Changing a nanobody against an SRPBCC family protein

The target is an SRPBCC family protein from Alphaproteobacteria: MKAGQSHITSAVVKAEARSVFARMADAQKLHRWSFGTWKTEIGEDGLVRGTSLFDGSSIHLRIDAYETRHIIDYHLGVDPQKLVPRIQVRVVPGEHVGLDSGHSVLTFIAWRSEAMDDDRWRRLTASHEMEVMLIKAMIESGQF

The starting nanobody, numbered sequentially along its chain: EVQLVESGGGLVQAGGSLRLSCVASGITIENLILAWYRQPPGNERDWVATILEGFTLYADSVKGRFTVSRDNAKNTLYLQMNSLEPEDTATYYCWDFLHRIWGQGTLVTVSS

This is the structural model for those sequences.
């Protein structure tokens, strides 16, 4: 039983934390970087129906963004009435960790649910490693 | 001017092997997230494999049979396809997630 495992990955982004946070909180931009929601339909009350890049499966997602702390909870689930926040993003201003004020640290956190076997978990964690670097590259090259 | 060019497709018998190449020009592939997709006749384009540095992901239908790799010095992405089946028949495309560009594709036909 592997429920409760977590994965964390980060990248330094040459952009201010407020700017990076705003991009991560924008449901209309999920399809640019999120492999699990490669196609998106945004419905009433901001509920997102996402389609996975990997197998075309559907998942529901709701973004709860906490602007003061630059924290974003992504509530996910197959059943839109039972979404849980098992993925979190935090953007840390670079000056808090000794970096230039024009930098920030983009951090992805995921928690493994009981439903995720080893292959599904590996897919998620590898996706997060790739996504954080994709987001960094898109922002730094002006292509986000 | 930024281009991805696939090659290596052809006719192969079931059980055979084939290696596809995707040569990039106008961009450097190092540190890019690159993928192979395929489009079976009359169907939508399906994801096959993705690579970033040493991280790789594969579609379940090809896991264990296909291997994606890159040679940064040759600016080339590869797809090694083993144990080919007729269901692998498709036009294969490479994709660059950052620049959002496709190659022109290379046809693979697997005969029984």

All structures and binding outcomes here are computed predictions, not measurements.

Step 1. The binder changes F to T at position 97 and R to K at position 100, both in CDR3. F97 rests against target F35, W38, L53 and L134, while R100 lies near the similarly charged target R32. The prediction for this pair is a worse binder, so the starting design remains the parent sequence. No reliable bound structure emerges. Losing the aromatic ring may be costly, but the two changes cannot be separated.

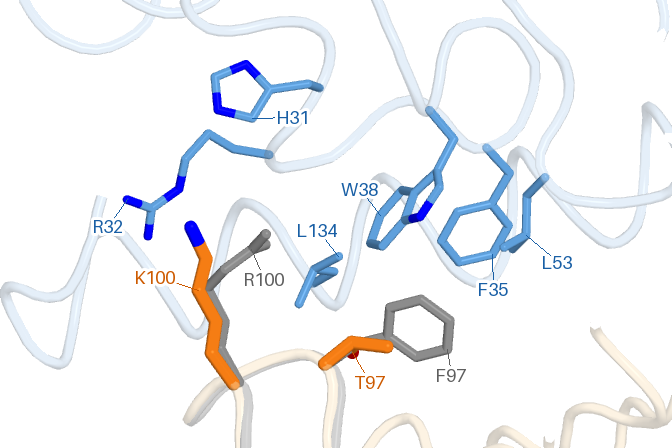
F to T at 97 and R to K at 100, overlaid on the parent pose, with old side chains gray, new ones orange and target residues, including R32, F35, W38 and L53, blue. These views use one predicted model apiece and draw its polar contacts as dashes; the text counts only contacts that most of the models share.

Step 2. The change is I to V at position 33 in CDR1, where isoleucine contacts target M130 and L134. Predicted target engagement improves, and this variant becomes the parent sequence. V33 only grazes target F35, M130 and L134, so added contact does not explain the gain. A smaller side chain may relieve crowding.

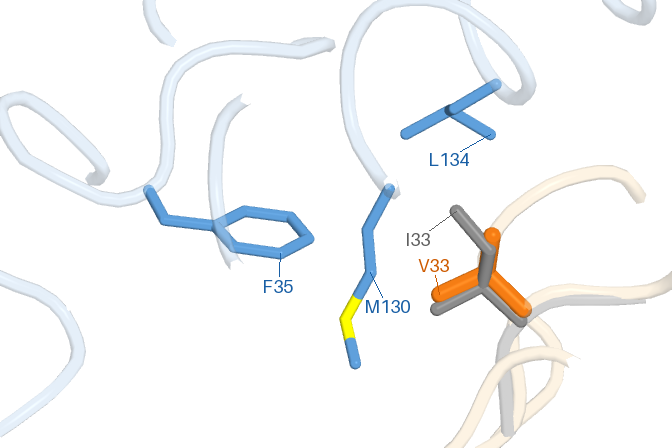
I to V at 33, beside target F35, M130 and L134.

Step 3. This step combines T to I at position 56 in CDR2 with R to D at position 100. T56 brushes target M130, and R100 sits near target R32. After these changes, predicted affinity is far lower, and the parent sequence stays. An acid near R32 might seem attractive, but the variant has no dependable pose from which to read a cause.

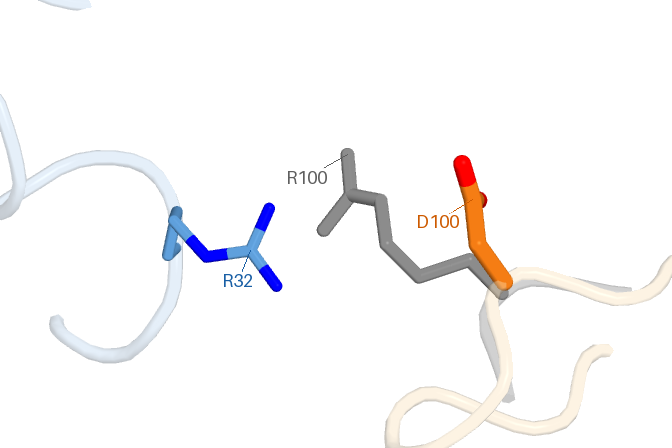
R to D at 100, overlaid on the parent pose near target R32.

Step 4. R to D at position 100 now accompanies T to P at position 50 in CDR2. R100 neighbors target R32, and T50 leans on target M130. The pair is expected to bind much worse and is dropped. Its placement is uncertain. Proline may distort the backbone, or the aspartate shared with step 3 may be responsible.

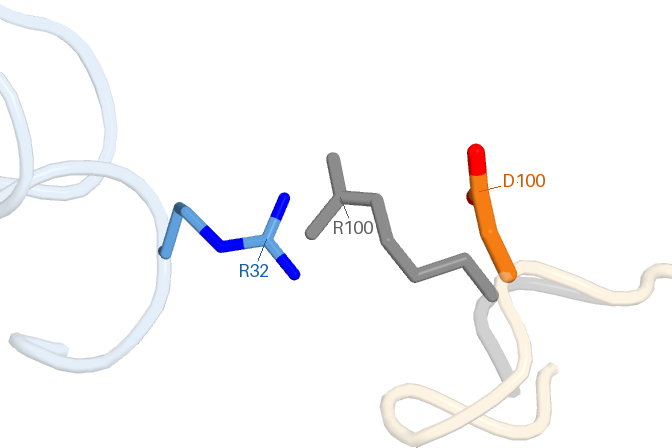
R to D at 100 beside target R32, superimposed on the parent pose.

Step 5. The changes are F to V at position 55 in CDR2 and H to R at position 99 in CDR3. F55 lies against target E129 and M130, while H99 skims target Q143. Modelled engagement is greatly improved, and both changes join V33 in the parent sequence. V55 contacts target A126 and M130, binder V33 settles against M130, and R99 still only skims Q143. Compact valine may fit this helical surface better, though neither change can take sole credit.

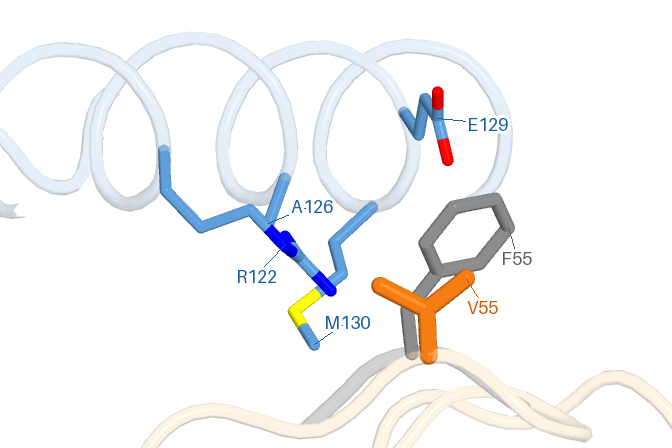
F to V at 55, with target R122, A126, E129 and M130.

Step 6. Next come V to L at position 55 and L to M at position 98 in CDR3. V55 touches target A126 and M130, and L98 touches target A137, M138 and Q143. Afterward, computed affinity is much lower, so neither is kept. L55 trades A126 for E129, M98 loses Q143, and binder V33 shifts from target M130 to L134. Either longer side chain could be disturbing the fit.

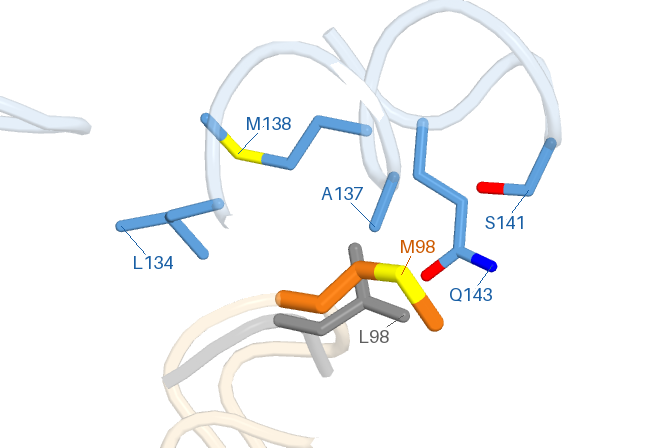
L to M at 98, near target A137, M138 and Q143.

Step 7. A single change, V to Q at position 55, replaces the side chain resting on target A126 and M130. The prediction is a far worse binder, and valine stays. Q55 lies against target E129 and hydrogen bonds to it, but valine's contacts disappear, as does binder V33's packing against M130. An exposed hydrogen bond probably cannot repay the lost hydrophobic contact. F, L and Q here all reach E129, and all appear in designs that trail the parent sequence.

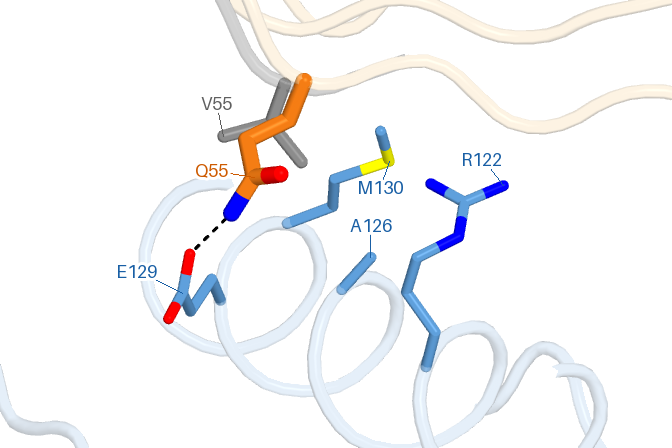
V to Q at 55, with target A126, E129 and M130.

Step 8. The change is L to Y at position 57 in CDR2, where leucine nestles among target F54, R123, A126 and M130. Predicted engagement is sharply reduced relative to the parent sequence, which is retained. No convincing complex results. Tyrosine's larger ring and polar hydroxyl may not fit the space that leucine fills.

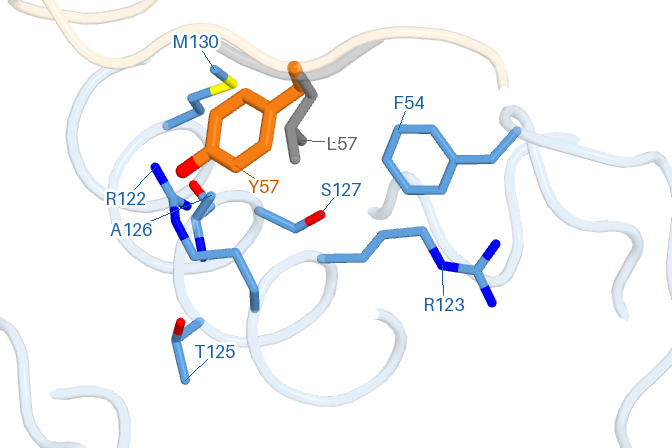
L to Y at 57, overlaid on the parent pose among target F54, R123, A126 and M130.

Step 9. This step pairs T to S at position 50 with L to A at position 57. Both original residues touch target M130, and L57 also meets target F54, R123 and A126. After the changes, expected affinity is far lower, and both are discarded. The bound arrangement is uncertain, but each change removes nonpolar carbon, which plausibly leaves M130 less well covered.

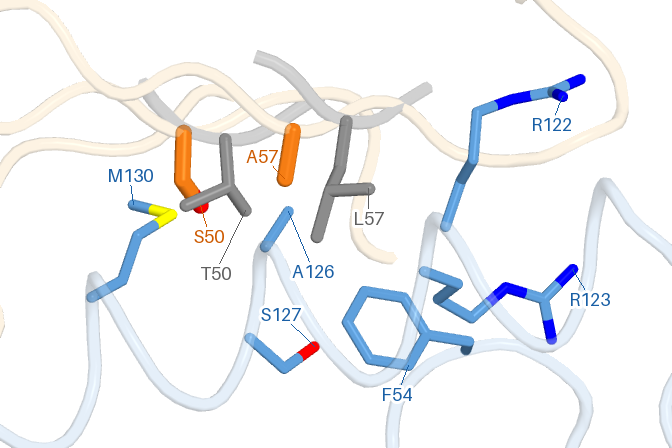
L to A at 57 and T to S at 50, with target F54, R123, A126 and M130.

Step 10. CDR2 receives L to Q at position 52 and T to R at position 56. L52 presses against target M130 and M133, while T56 lightly touches target R122 and M130. The pair is predicted to make a much poorer binder and is left behind. Q52 keeps only M133, R56 grazes M130, and binder F97 loses target L53. A polar amide may suit the methionines poorly, although the arginine could also contribute.

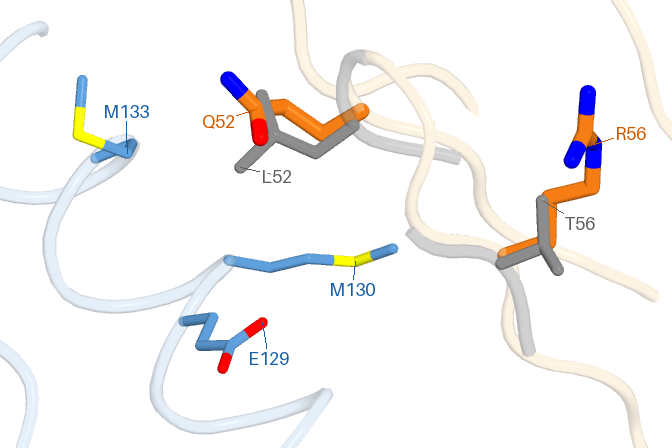
L to Q at 52 and T to R at 56, with target E129, M130 and M133.

Step 11. The changes are L to H at position 32 in CDR1 and L to F at position 52. L32 has no consistent target contact, whereas L52 meets target M130 and M133. Computed engagement falls far below that of the parent sequence, which stands. F52 still meets both methionines and H32 finds no lasting partner, but binder V33 loses its packing against M130. These contacts do not readily explain so large a drop.

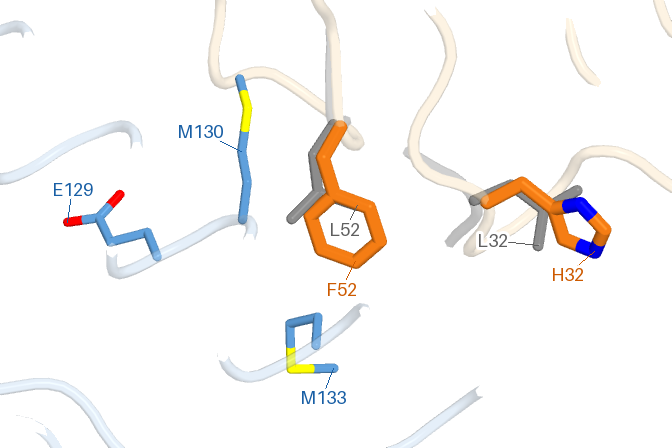
L to F at 52 and L to H at 32, with target E129, M130 and M133.

Step 12. V to Y at position 33 replaces the valine resting on target M130. After this change, modelled affinity is much lower, and valine is kept. Y33 reaches target A137 instead. Binder L52, L57 and F97 lose target M133, A126 and L53, respectively, and binder D60 approaches the similarly negative target D55. The ring appears to push the wider interface out of alignment.

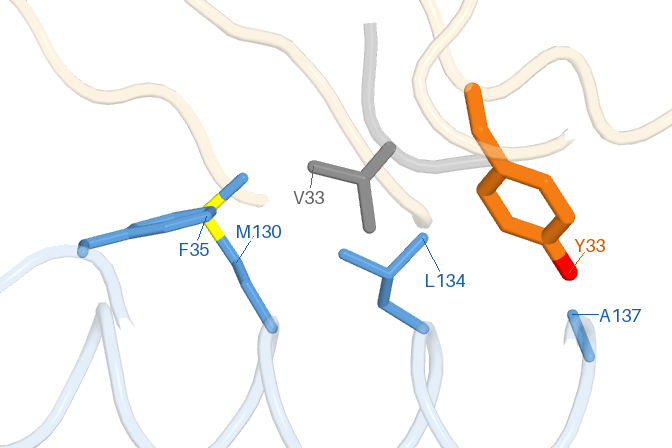
V to Y at 33, with target F35, M130, L134 and A137.

Step 13. V to W at position 33 alters the same contact with target M130. The prediction is a much weaker binder, leaving the parent sequence unchanged. W33 spreads over target F35, M130, E131 and L134, and binder E44 gains a salt bridge to target K39. More contacts need not mean a better fit: with valine ahead of I, Y and W, this position seems to have little room for bulk.

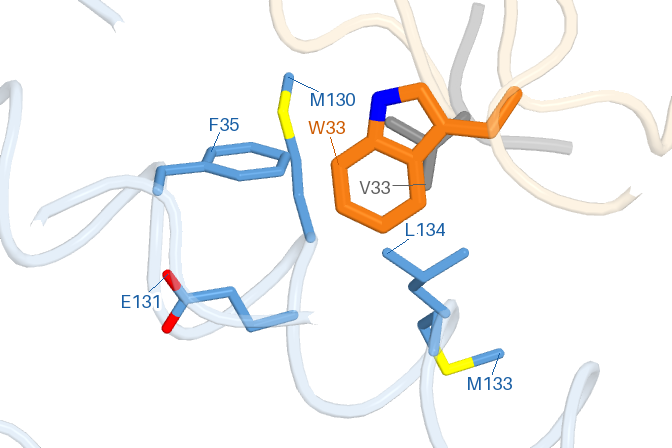
V to W at 33, with target F35, M130, E131 and L134.

Step 14. The binder changes L to G at both positions 57 and 98. L57 contacts target F54, R123, A126 and M130, and L98 contacts target A137, M138 and Q143. Predicted engagement is greatly reduced, so both leucines stay. The variant cannot be placed reliably. Glycine removes the side chains and loosens the backbone, which probably undermines packing at either or both sites.

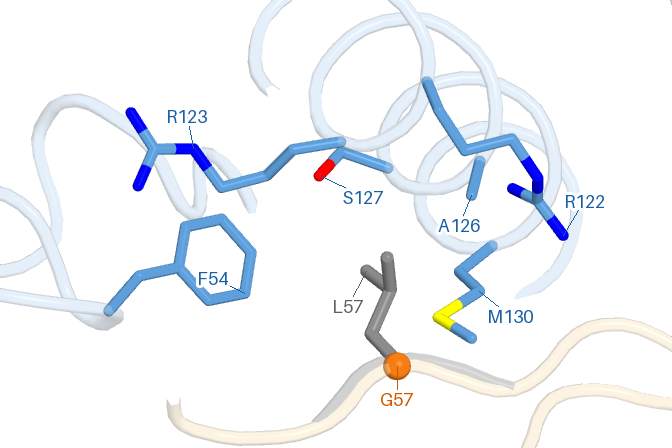
L to G at 57, overlaid on the parent pose near target F54, R123, A126 and M130.

Step 15. CDR3 takes F to Y at position 97 and L to M at position 98. F97 sits against target F35, W38, L53 and L134, and L98 against target A137, M138 and Q143. Afterward, expected affinity is far lower, and neither change is adopted. Y97 retains only F35 and W38, and M98 only A137. Binder V33 moves from target M130 to L134, while binder L57 exchanges target R123 for F35. The added hydroxyl may be unwelcome in a nonpolar patch, though the methionine shared with step 6 could also be responsible.

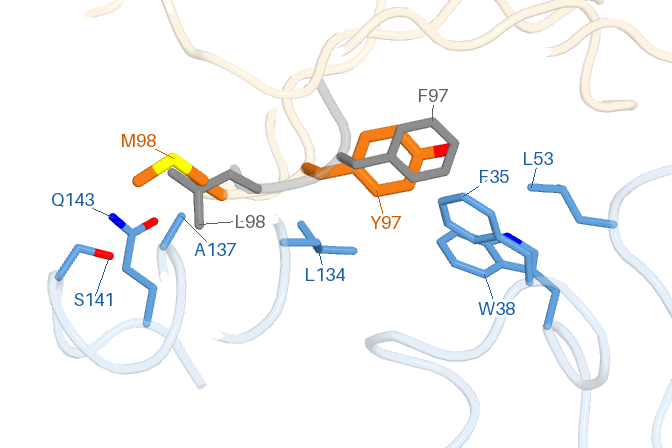
F to Y at 97 and L to M at 98, with target F35, W38, L53, L134 and A137.

The best design comes from step 5 and carries I to V at position 33, F to V at position 55 and H to R at position 99. Its interface is modelled with confidence, and it is predicted to bind far better than the start.

Its sequence is: EVQLVESGGGLVQAGGSLRLSCVASGITIENLVLAWYRQPPGNERDWVATILEGVTLYADSVKGRFTVSRDNAKNTLYLQMNSLEPEDTATYYCWDFLRRIWGQGTLVTVSS

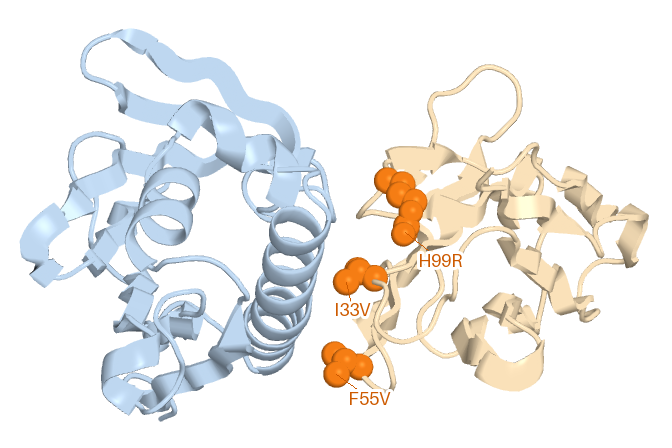
The whole final complex, with the target pale blue, the binder pale orange and side chains that differ from the start as orange spheres.

The predictions favor a closely fitted, largely hydrophobic interface. Binder V33, T50, L52, V55 and L57 surround target M130, with compact valines preferred at 33 and 55 and medium-sized leucines at 52 and 57. In CDR3, they favor phenylalanine at 97 against target F35, W38, L53 and L134, and leucine at 98 against target A137, M138 and Q143. Binder framework residues Y37 and W47, never varied, cover target L53 and F54.

The predictions argue most directly against large aromatics at 33, glutamine at 55 and tyrosine at 57. Shrinking the leucines, making the nonpolar contacts more polar or replacing binder T50 or R100 also looks risky, although that evidence comes from paired changes. An extra hydrogen bond or salt bridge appears to matter less here than nonpolar side chains of a suitable size.